Mutating a minibinder against a FadR/GntR family regulator

The target is a FadR/GntR family transcriptional regulator from Bacillaceae.

Target sequence: MQIKENITKVNKQKLVDQVLTQLQGIIQSEKYKVGDKLPAESELMKLFNVGRSTIRESIRILVYSGLLEVRQGDGTYIRSTEHLLSEDPLQKKLQHVEGQELNELIQILDIELSGLAAQRRTENDLHKIKQQLDLRNQYLKEKKYDEYLKADIHFHVEICKAAHNSALTEMYDFVCKLLHQMFDTVLLDTKDYYKENTQVHQNLYMAIANQSVEDAKRWAKANVKLRNNLSF

Starting binder sequence: GSSRAELILRRIRLLFKLWRMVKRHLRKAKRRLKRAPHGGGHRHERIKQEIRVLKRLKKAVKKLARRLVKRFDAELKAEEAQ

Here is the predicted structure of the unmutated complex.
């Protein structure tokens, strides 16, 4: 018993994660409101039984996240309990910097969920996937790029639903919304890209329809690779 | 308008929310695995597969969040130096 407690004390990153989770829960609870002052750093050290650097790192992350605000010489205050969505032109430049890390998240989910969809899809699932593929192709032909991007997101969401795993579907929906915000600011007008991308999506649909797990994973990976080669 | 640092901060907030979701589902999946009868079969392997995906996602989210925090710090220092 005591040895396990001593071992967990050595893992600083795990302590920061625990403090973050508890502080965020408190900030987003009904017990605290925007403008309320947090306890002093020294008091937080006592309450959480952790060192000063752990508290400072946790507070810094919450300040960076927009939940907290440091007022110099006074203390730390609750700034917001909500995130803000933004369609800022500056987002286009930042997507080049962060695209590689986001692609790792979506790659993990796209590949695994596409394989599961090929294994588990029903005929009703397949109809819904086809419907979104057809809309995606129609909007691209009509050069309605906003609708095209939305249909693309819905196409992959329907594949995710065909995997029949609610936890992974919830994760994928959240990641897709994050990725959609980033891709809304990166539009590339190259006919060669759209032609190849259309074929990859058709091949992915066919792999799922044919219940080929290996082909579905292969074409999901090809789709991620196309995005990497284009802007990121 | 939004600065580069402010946009990075918005991404950190979304990743922290995703981090909580992954941790919650990972705990639920681990409890389901412990309650599953011996003799495994498809149900047991399905839960293990879910756990593997969630663990990989948790690691990737943590890595991305740490990199974005470092980039945010660098942007703040660059802005303060101006």
């Amino acid at each position: 018993m005591q040895i396990k407690e001593n071992i967990t004390k050595v893992n600083k990153q795990k302590l920061v994660d625990q403090v973050l989770t508890q502080l965020q829960g408190i900030i987003q609870s009904e017990k605290y409101k925007v403008g309320d002052k947090l306890p002093a750093e020294s008091e937080l050290m006592k309450l959480f039984n952790v060192g000063r650097s752990t508290i400072r790192e946790s507070i810094r992350i919450l300040v960076y996240s927009g939940l907290l605000e440091v007022r110099q010489g006074d203390g730390t205050y609750i700034r917001s309990t909500e995130h803000l969505l933004s369609e800022d032109p500056l987002q286009k430049k930042l997507q080049h910097v962060e695209g590689q890390e986001l692609n790792e998240l979506i790659q993990i989910l796209d590949i695994e969920l596409s394989g599961l969809a090929a294994q588990r899809r029903t005929e009703n699932d397949l109809h819904k996937i086809k419907q979104q593929l057809d809309l995606r192709n129609q909007y691209l032909k009509e050069k309605k790029y906003d609708e095209y991007l939305k249909a693309d997101i819905h196409f992959h969401v329907e594949i995710c639903k065909a995997a029949h795993n609610s936890a992974l579907t919830e994760m994928y929906d959240f990641v897709c919304k994050l990725l959609h915000q980033m891709f809304d600011t990166v539009l590339l007008d190259t006919k060669d890209y759209y032609k190849e991308n259309t074929q990859v999506h058709q091949n992915l649909y066919m792999a799922i329809a044919n219940q080929s797990v290996e082909d579905a994973k292969r074409w999901a990976k090809a789709n991620v690779k196309l995005r990497n080669n284009l802007s990121f | 308008g939004s600065s580069r640092a402010e946009l990075i901060l918005r991404r950190i907030r979304l990743l922290f929310k995703l981090w909580r979701m992954v941790k919650r589902h990972l705990r639920k999946a681990k409890r389901r695995l412990k309650r599953a009868p011996h003799g495994g079969g498809h149900r047991h392997e399905r839960i293990k597969q879910e756990i593997r995906v969630l663990k990989r996602l948790k690691k990737a989210v943590k890595k991305l969040a740490r990199r974005l925090v470092k980039r945010f710090d660098a942007e703040l220092k660059a802005e303060e130096a101006q």

Every structure and binding outcome here is a computed prediction, not a measurement.

Is the L18M, L57K mutant predicted to be affinity-enhancing, affinity-reducing or neutral relative to the starting design, the first reference? Strongly affinity-reducing. In the reference, binder Leu18 lies against target Phe174, and binder Leu57 nestles among target Leu105, Leu109 and Met171. The mutant cannot be placed reliably on the target. Burying a charged lysine among those hydrophobic side chains is the likelier cause, although neither mutation is tested alone.

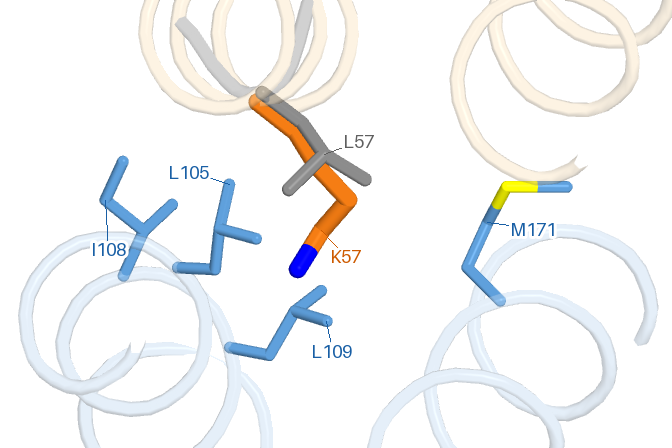
L57K laid onto the reference pose near target Leu105, Leu109 and Met171, with the old side chain gray, the new one orange and target residues blue. Dashes in these pictures mark polar contacts in a single prediction; the description keeps to bonds found in a majority of the models.

How does the L18S, H25R mutant compare with the reference in predicted affinity? It falls far short. No dependable complex emerges. Serine is probably too small and polar to replace binder Leu18 against target Phe174. Binder His25, further along the first helix, touches target Ala167 and Met171 and hydrogen-bonds to Glu170. Arginine complements that glutamate in charge, but may be too long for the space.

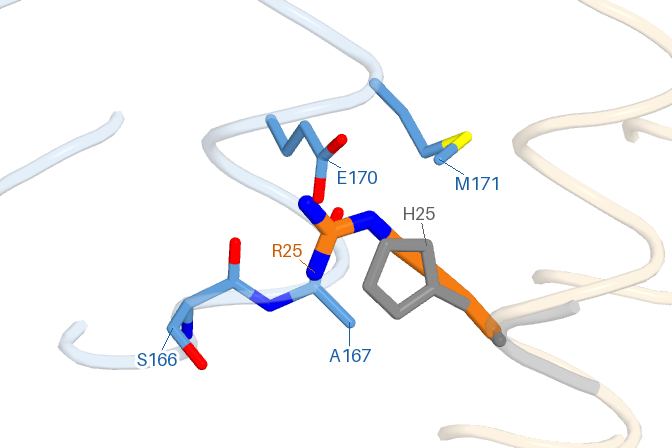
H25R laid onto the reference pose near target Ala167, Glu170 and Met171.

True or false: the L14M, A60V, R67L, D73K mutant and the reference are predicted to bind about equally? False; the mutant is predicted to bind better and becomes the reference. Binder Met14 keeps leucine's contact with target Leu178 and trades Phe174 for Lys177. On the binder's second helix, Val60 reaches target Glu101 and Leu105 as well as Glu104, which alanine already touched. Binder Leu67 gives up arginine's salt bridge to target Glu101 to rest against Val97 and Glu98, while position 73 stays out of steady contact.

The binder also shifts: its Arg4 leaves target Leu94 for Leu84 and the His83 backbone, and its Arg11 and Lys63 lose salt bridges to target Glu98 and Glu104, respectively. Better nonpolar packing may outweigh those losses, but no single mutation can take the credit.

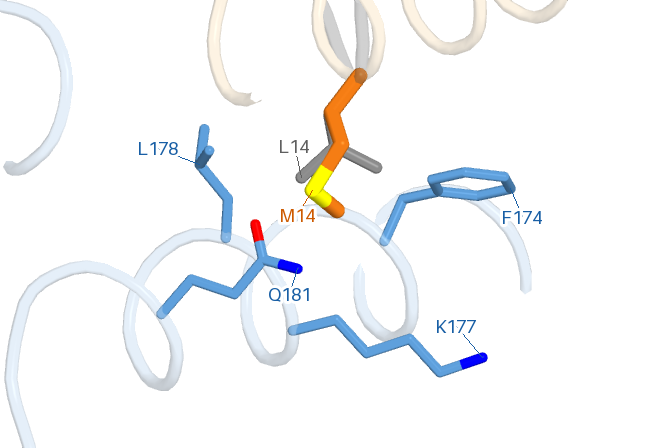
L14M, with the old binder laid onto the new pose, near target Phe174, Lys177 and Leu178.

What is the verdict on R11L, V60N, L67I: tighter, looser or the same predicted binding? Much looser. In the reference, binder Arg11 touches target Met182, binder Val60 meets target Glu101, Glu104 and Leu105, and binder Leu67 meets target Val97 and Glu98. The mutant has no trustworthy bound arrangement. Asparagine may be costly to bury beside Leu105, and isoleucine, which branches close to the backbone, may fit less well than leucine.

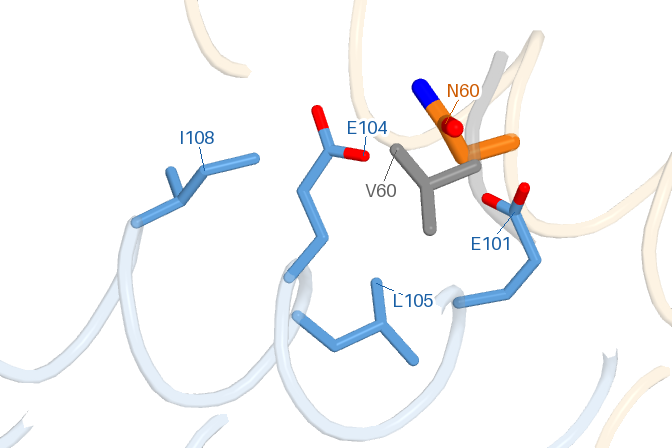
V60N laid onto the reference pose near target Glu101, Glu104 and Leu105.

The L7A, K17E, R71N mutant is predicted to be a better binder than the reference: agree or disagree? Disagree; it is about equal, so the reference stays. Binder position 7 goes from no steady contact to grazing target Ser65, and position 17 still leans on target Phe174 despite its reversed charge. Binder Asn71 keeps target Leu94, loses Gln91 and Gln95, and replaces arginine's salt bridge to Glu98 with a hydrogen bond. New contacts may compensate, including a hydrogen bond from the binder's Ala74 backbone to target Gln91.

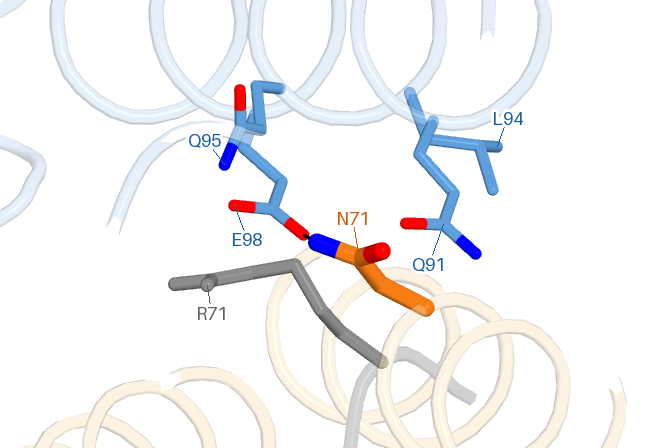
R71N with target Gln91, Leu94, Gln95 and Glu98.

Does M21L with R46K raise predicted binding? It doesn't; binding is flat, and neither mutation is kept. Binder Leu21 retains methionine's contacts with target Glu170 and Met171 but loses Phe174. Binder Arg46 sits close to the similarly charged target Arg120, whereas lysine only brushes target Gln119. Either both changes matter little, or eased repulsion offsets the lost packing.

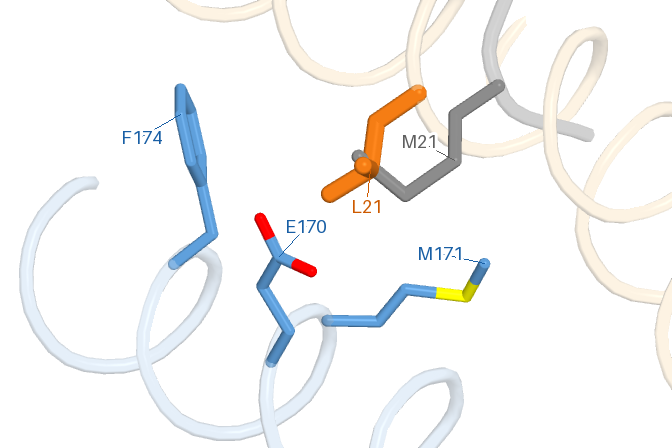
M21L with target Glu170, Met171 and Phe174.

How would you classify the predicted effect of M21L, R56E, L67K: affinity-enhancing, affinity-reducing or neutral? Sharply affinity-reducing. The model finds no convincing way to dock this mutant. Since M21L is tolerated in the previous mutant, suspicion falls on the others. Binder Arg56 lies along target Ile108, and glutamate there could be repelled by this acidic stretch of the target. Lysine at binder position 67 may poorly replace leucine against target Val97.

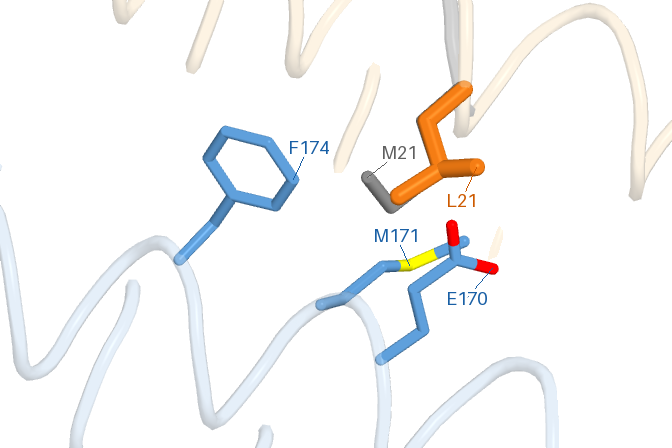
M21L laid onto the reference pose near target Glu170, Met171 and Phe174.

Where does the K17A, L18N, R46H mutant stand against the reference in expected affinity? Far below it. Binder Lys17 and Leu18 both cover target Phe174 in the reference, with Leu18 also reaching Val175, but the mutant's placement is unreliable. Shortening one side chain and making the other polar plausibly strips that aromatic ring of its nonpolar partners. Any relief that binder His46 brings near target Arg120 is not enough.

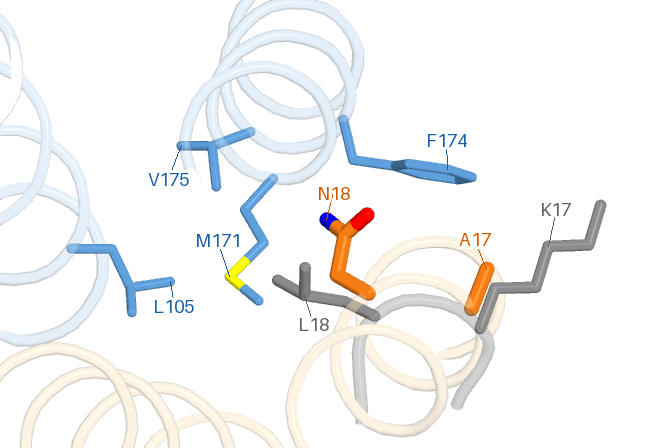
L18N and K17A laid onto the reference pose near target Met171, Phe174 and Val175.

The H25V, V61I mutant and the reference have about equal predicted affinity: true or false? False; the mutant is predicted to bind far worse. Its position on the target is unresolved. Valine cannot make the hydrogen bond from binder His25 to target Glu170, and it suits a helix relatively poorly. Isoleucine may crowd the spot where binder Val61 meets target Leu105. Either mutation could be responsible.

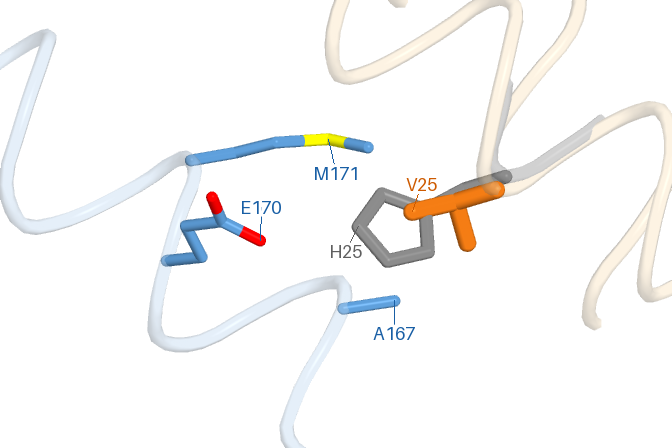
H25V laid onto the reference pose near target Ala167, Glu170 and Met171.

Is modeled binding tighter, looser or the same with R11W and M21F? Tighter, and both mutations enter the reference. Where binder Arg11 touched only target Met182, tryptophan spreads across Leu178, Gln181 and Met182. Binder Phe21 keeps target Glu170 and Met171 and exchanges Phe174 for Ala167. Target Glu170 loses its salt bridge with binder Arg24 and its hydrogen bond with binder His25, which suggests that broad aromatic coverage of this target helix can outweigh those polar links. The contribution of each ring is not isolated.

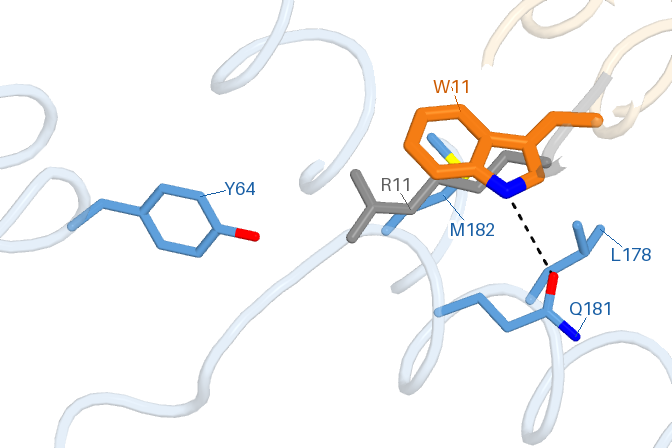
R11W with target Tyr64, Leu178, Gln181 and Met182.

Would you agree that the V22I, Q49H, K63R mutant is predicted to outdo the reference? Yes, it is predicted to bind better, and it becomes the reference. Binder Ile22 meets target Met171 as valine did, with a little more bulk. Binder Gln49 only skimmed target Glu112 and Lys217, whereas histidine rests against Glu112 and hydrogen-bonds to it. Binder Arg63 keeps lysine's salt bridge to target Glu101 and also pairs with Glu104, as its broad guanidinium group allows. Better pairing with these glutamates is a plausible cause, though isoleucine may also help.

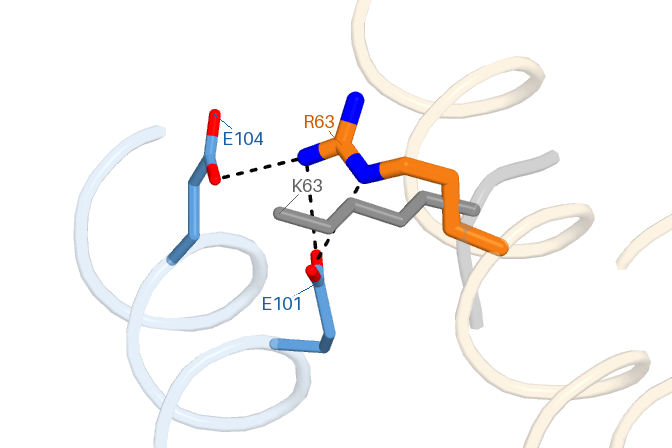
K63R with target Glu101 and Glu104.

Is A74I with K77A expected to raise binding? No; the prediction is flat, and the reference stays. Binder Ala74 hardly reaches target Gln91, while isoleucine settles against Leu90 and Gln91. Binder position 77 has no lasting contact either way. Extra packing at this edge of the interface appears to add little.

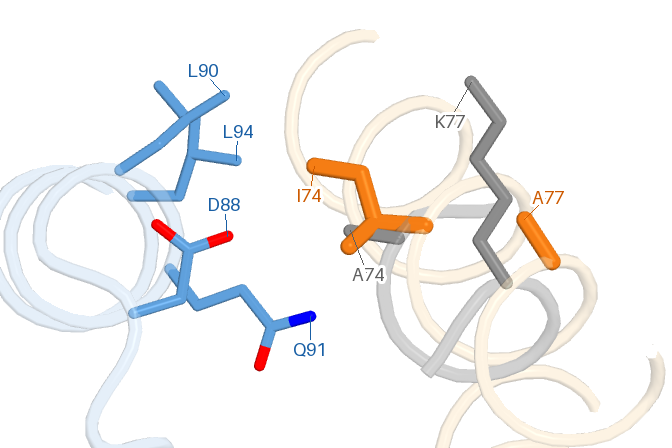
A74I and K77A with target Leu90, Gln91 and Leu94.

Does the F16I, E75L, A78K mutant come out as affinity-enhancing, affinity-reducing or neutral in the prediction? Neutral, and it is set aside. Binder position 16 has no steady partner before or after, position 75 only grazes target Gln91 in both forms, and the new Lys78 just reaches target Asp88. The binder's Arg71 backbone gains a hydrogen bond to target Gln91, with no evident net benefit.

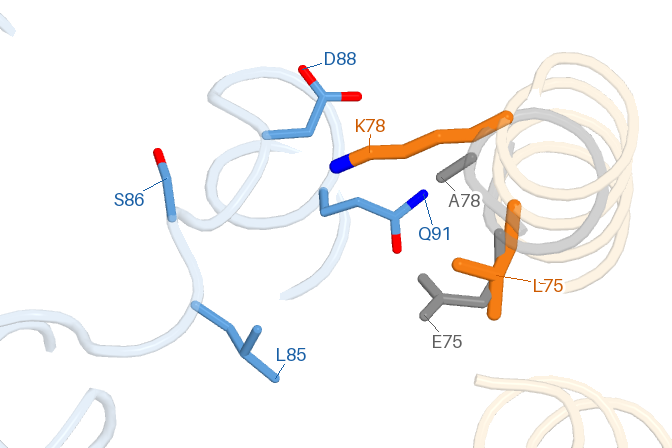
E75L and A78K with target Asp88 and Gln91.

How does the computed affinity of the S2R, E6R, E80D mutant compare with that of the reference? It matches closely, so nothing is carried forward. These positions lie near the binder's ends and make no sustained target contact with old or new side chains, which probably explains why the added positive charge matters so little.

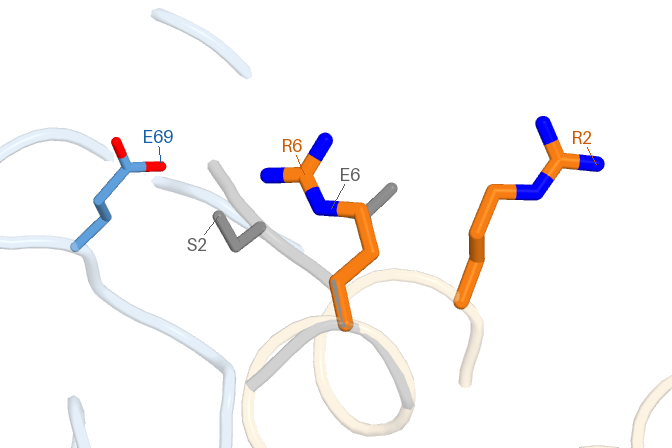
E6R and S2R, with the old binder laid onto the new pose, shown with target Glu69.

Is it true or false that the L67I, R71F, E75P, Q82E mutant is predicted to bind about as well as the reference? False; predicted binding is far worse. No credible complex results. Phenylalanine cannot keep the salt bridge from binder Arg71 to target Glu98, although the earlier mutant containing R71N tolerates its loss. Proline at binder position 75 could break the second helix even though that position scarcely meets the target. Isoleucine may again disturb binder Leu67's fit against target Val97, while binder Gln82 has no steady contact to lose.

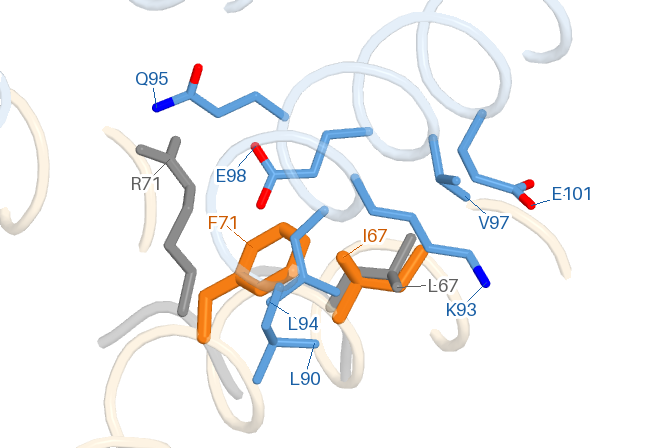
R71F and L67I laid onto the reference pose near target Leu94, Val97 and Glu98.

Tighter, looser or the same: what is predicted for M14V, I22V, V60L, A78V? Far looser. The mutant lacks a well-defined binding position. Valine may be too short to replace binder Met14 across target Phe174, Leu178 and Gln181, and leucine may overfill binder Val60's place by target Leu105. The other mutations seem less suspect, since earlier references carry Val22 and binder Ala78 makes no steady contact.

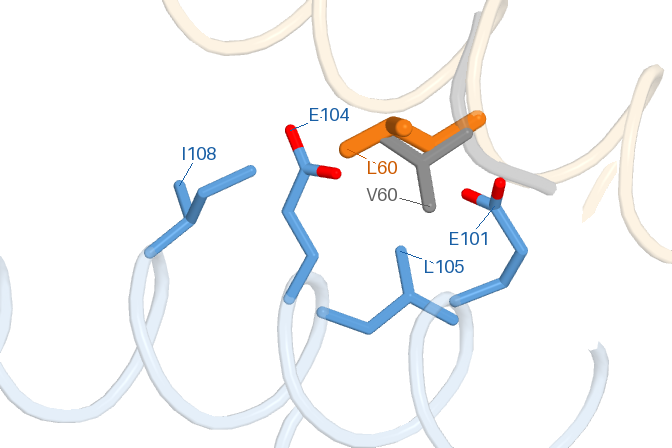
V60L laid onto the reference pose near target Glu101, Glu104 and Leu105.

Agree or disagree: the V60Y, L64R, Q82Y mutant is a better predicted binder than the reference? Disagree; it is predicted to bind much worse. The model cannot settle on a complex. Tyrosine is far bulkier than binder Val60 and may not fit. Binder Leu64 sits among target Glu98, Glu101 and Leu102, so arginine would find opposite charges nearby but might spoil the hydrophobic contact with Leu102. The change at the binder's free end probably matters less.

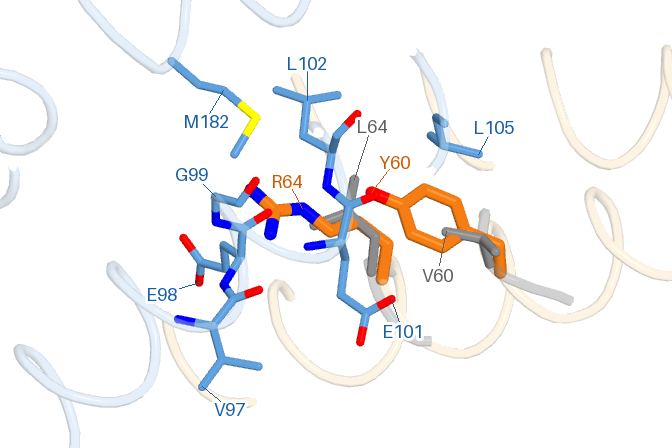
V60Y and L64R laid onto the reference pose near target Glu98, Glu101, Leu102 and Leu105.

Do K70L and K77A together raise computed binding? They don't; it stays level, and the reference is retained. Binder Lys70 lies against target Leu94, which the shorter leucine only skims, and position 77 again has no steady partner. A more hydrophobic side chain seems to offer little when it hardly reaches the target.

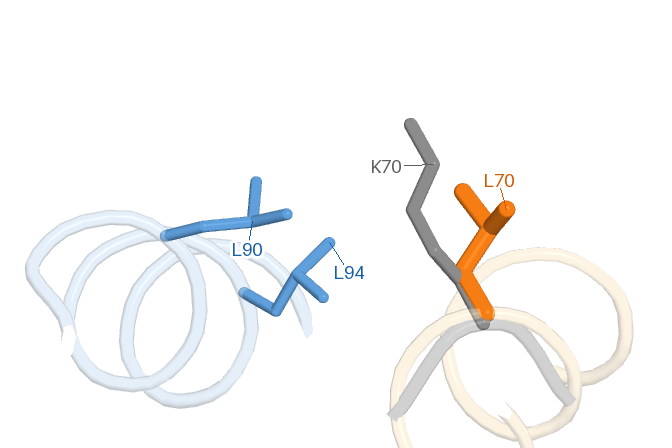
K70L with target Leu90 and Leu94.

The best design overall carries R11W, L14M, M21F, V22I, Q49H, A60V, K63R, R67L and D73K. It is predicted to bind far better than the starting design, and its interface is modeled with confidence.

Final binder sequence: GSSRAELILRWIRMLFKLWRFIKRHLRKAKRRLKRAPHGGGHRHERIKHEIRVLKRLKKVVKRLARLLVKRFKAELKAEEAQ

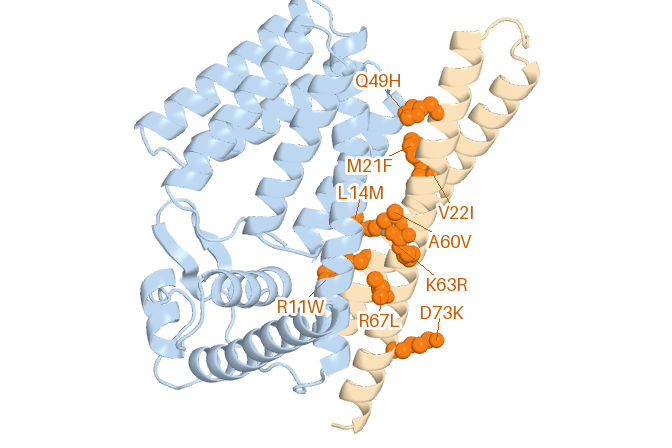
The whole final complex, with the target pale blue, the binder pale orange and side chains that differ from the start as orange spheres.

On the binder's first helix, the predictions favor a broad nonpolar face against target Ala167, Met171, Phe174, Leu178 and Met182. That means aromatic rings at binder positions 11 and 21, methionine at 14, leucine at 18 and isoleucine at 22, with histidine retained at 25.

On the second helix, they favor leucines at binder positions 57, 64 and 67 and compact valines at 60 and 61, facing target Val97, Leu102, Leu105, Ile108 and Leu109. Around these, they favor partners for the target's glutamates: binder His49 for Glu112, and binder Arg63 for Glu101 and Glu104. Binder Arg71 pairs with target Glu98 but appears more replaceable.

The predictions argue against polar or charged residues at binder positions 18, 57, 60 and 64, side chains larger than valine at 60, and proline within the helix, while changes near the binder's ends otherwise do little. Because every mutant combines mutations, each of these preferences remains an inference.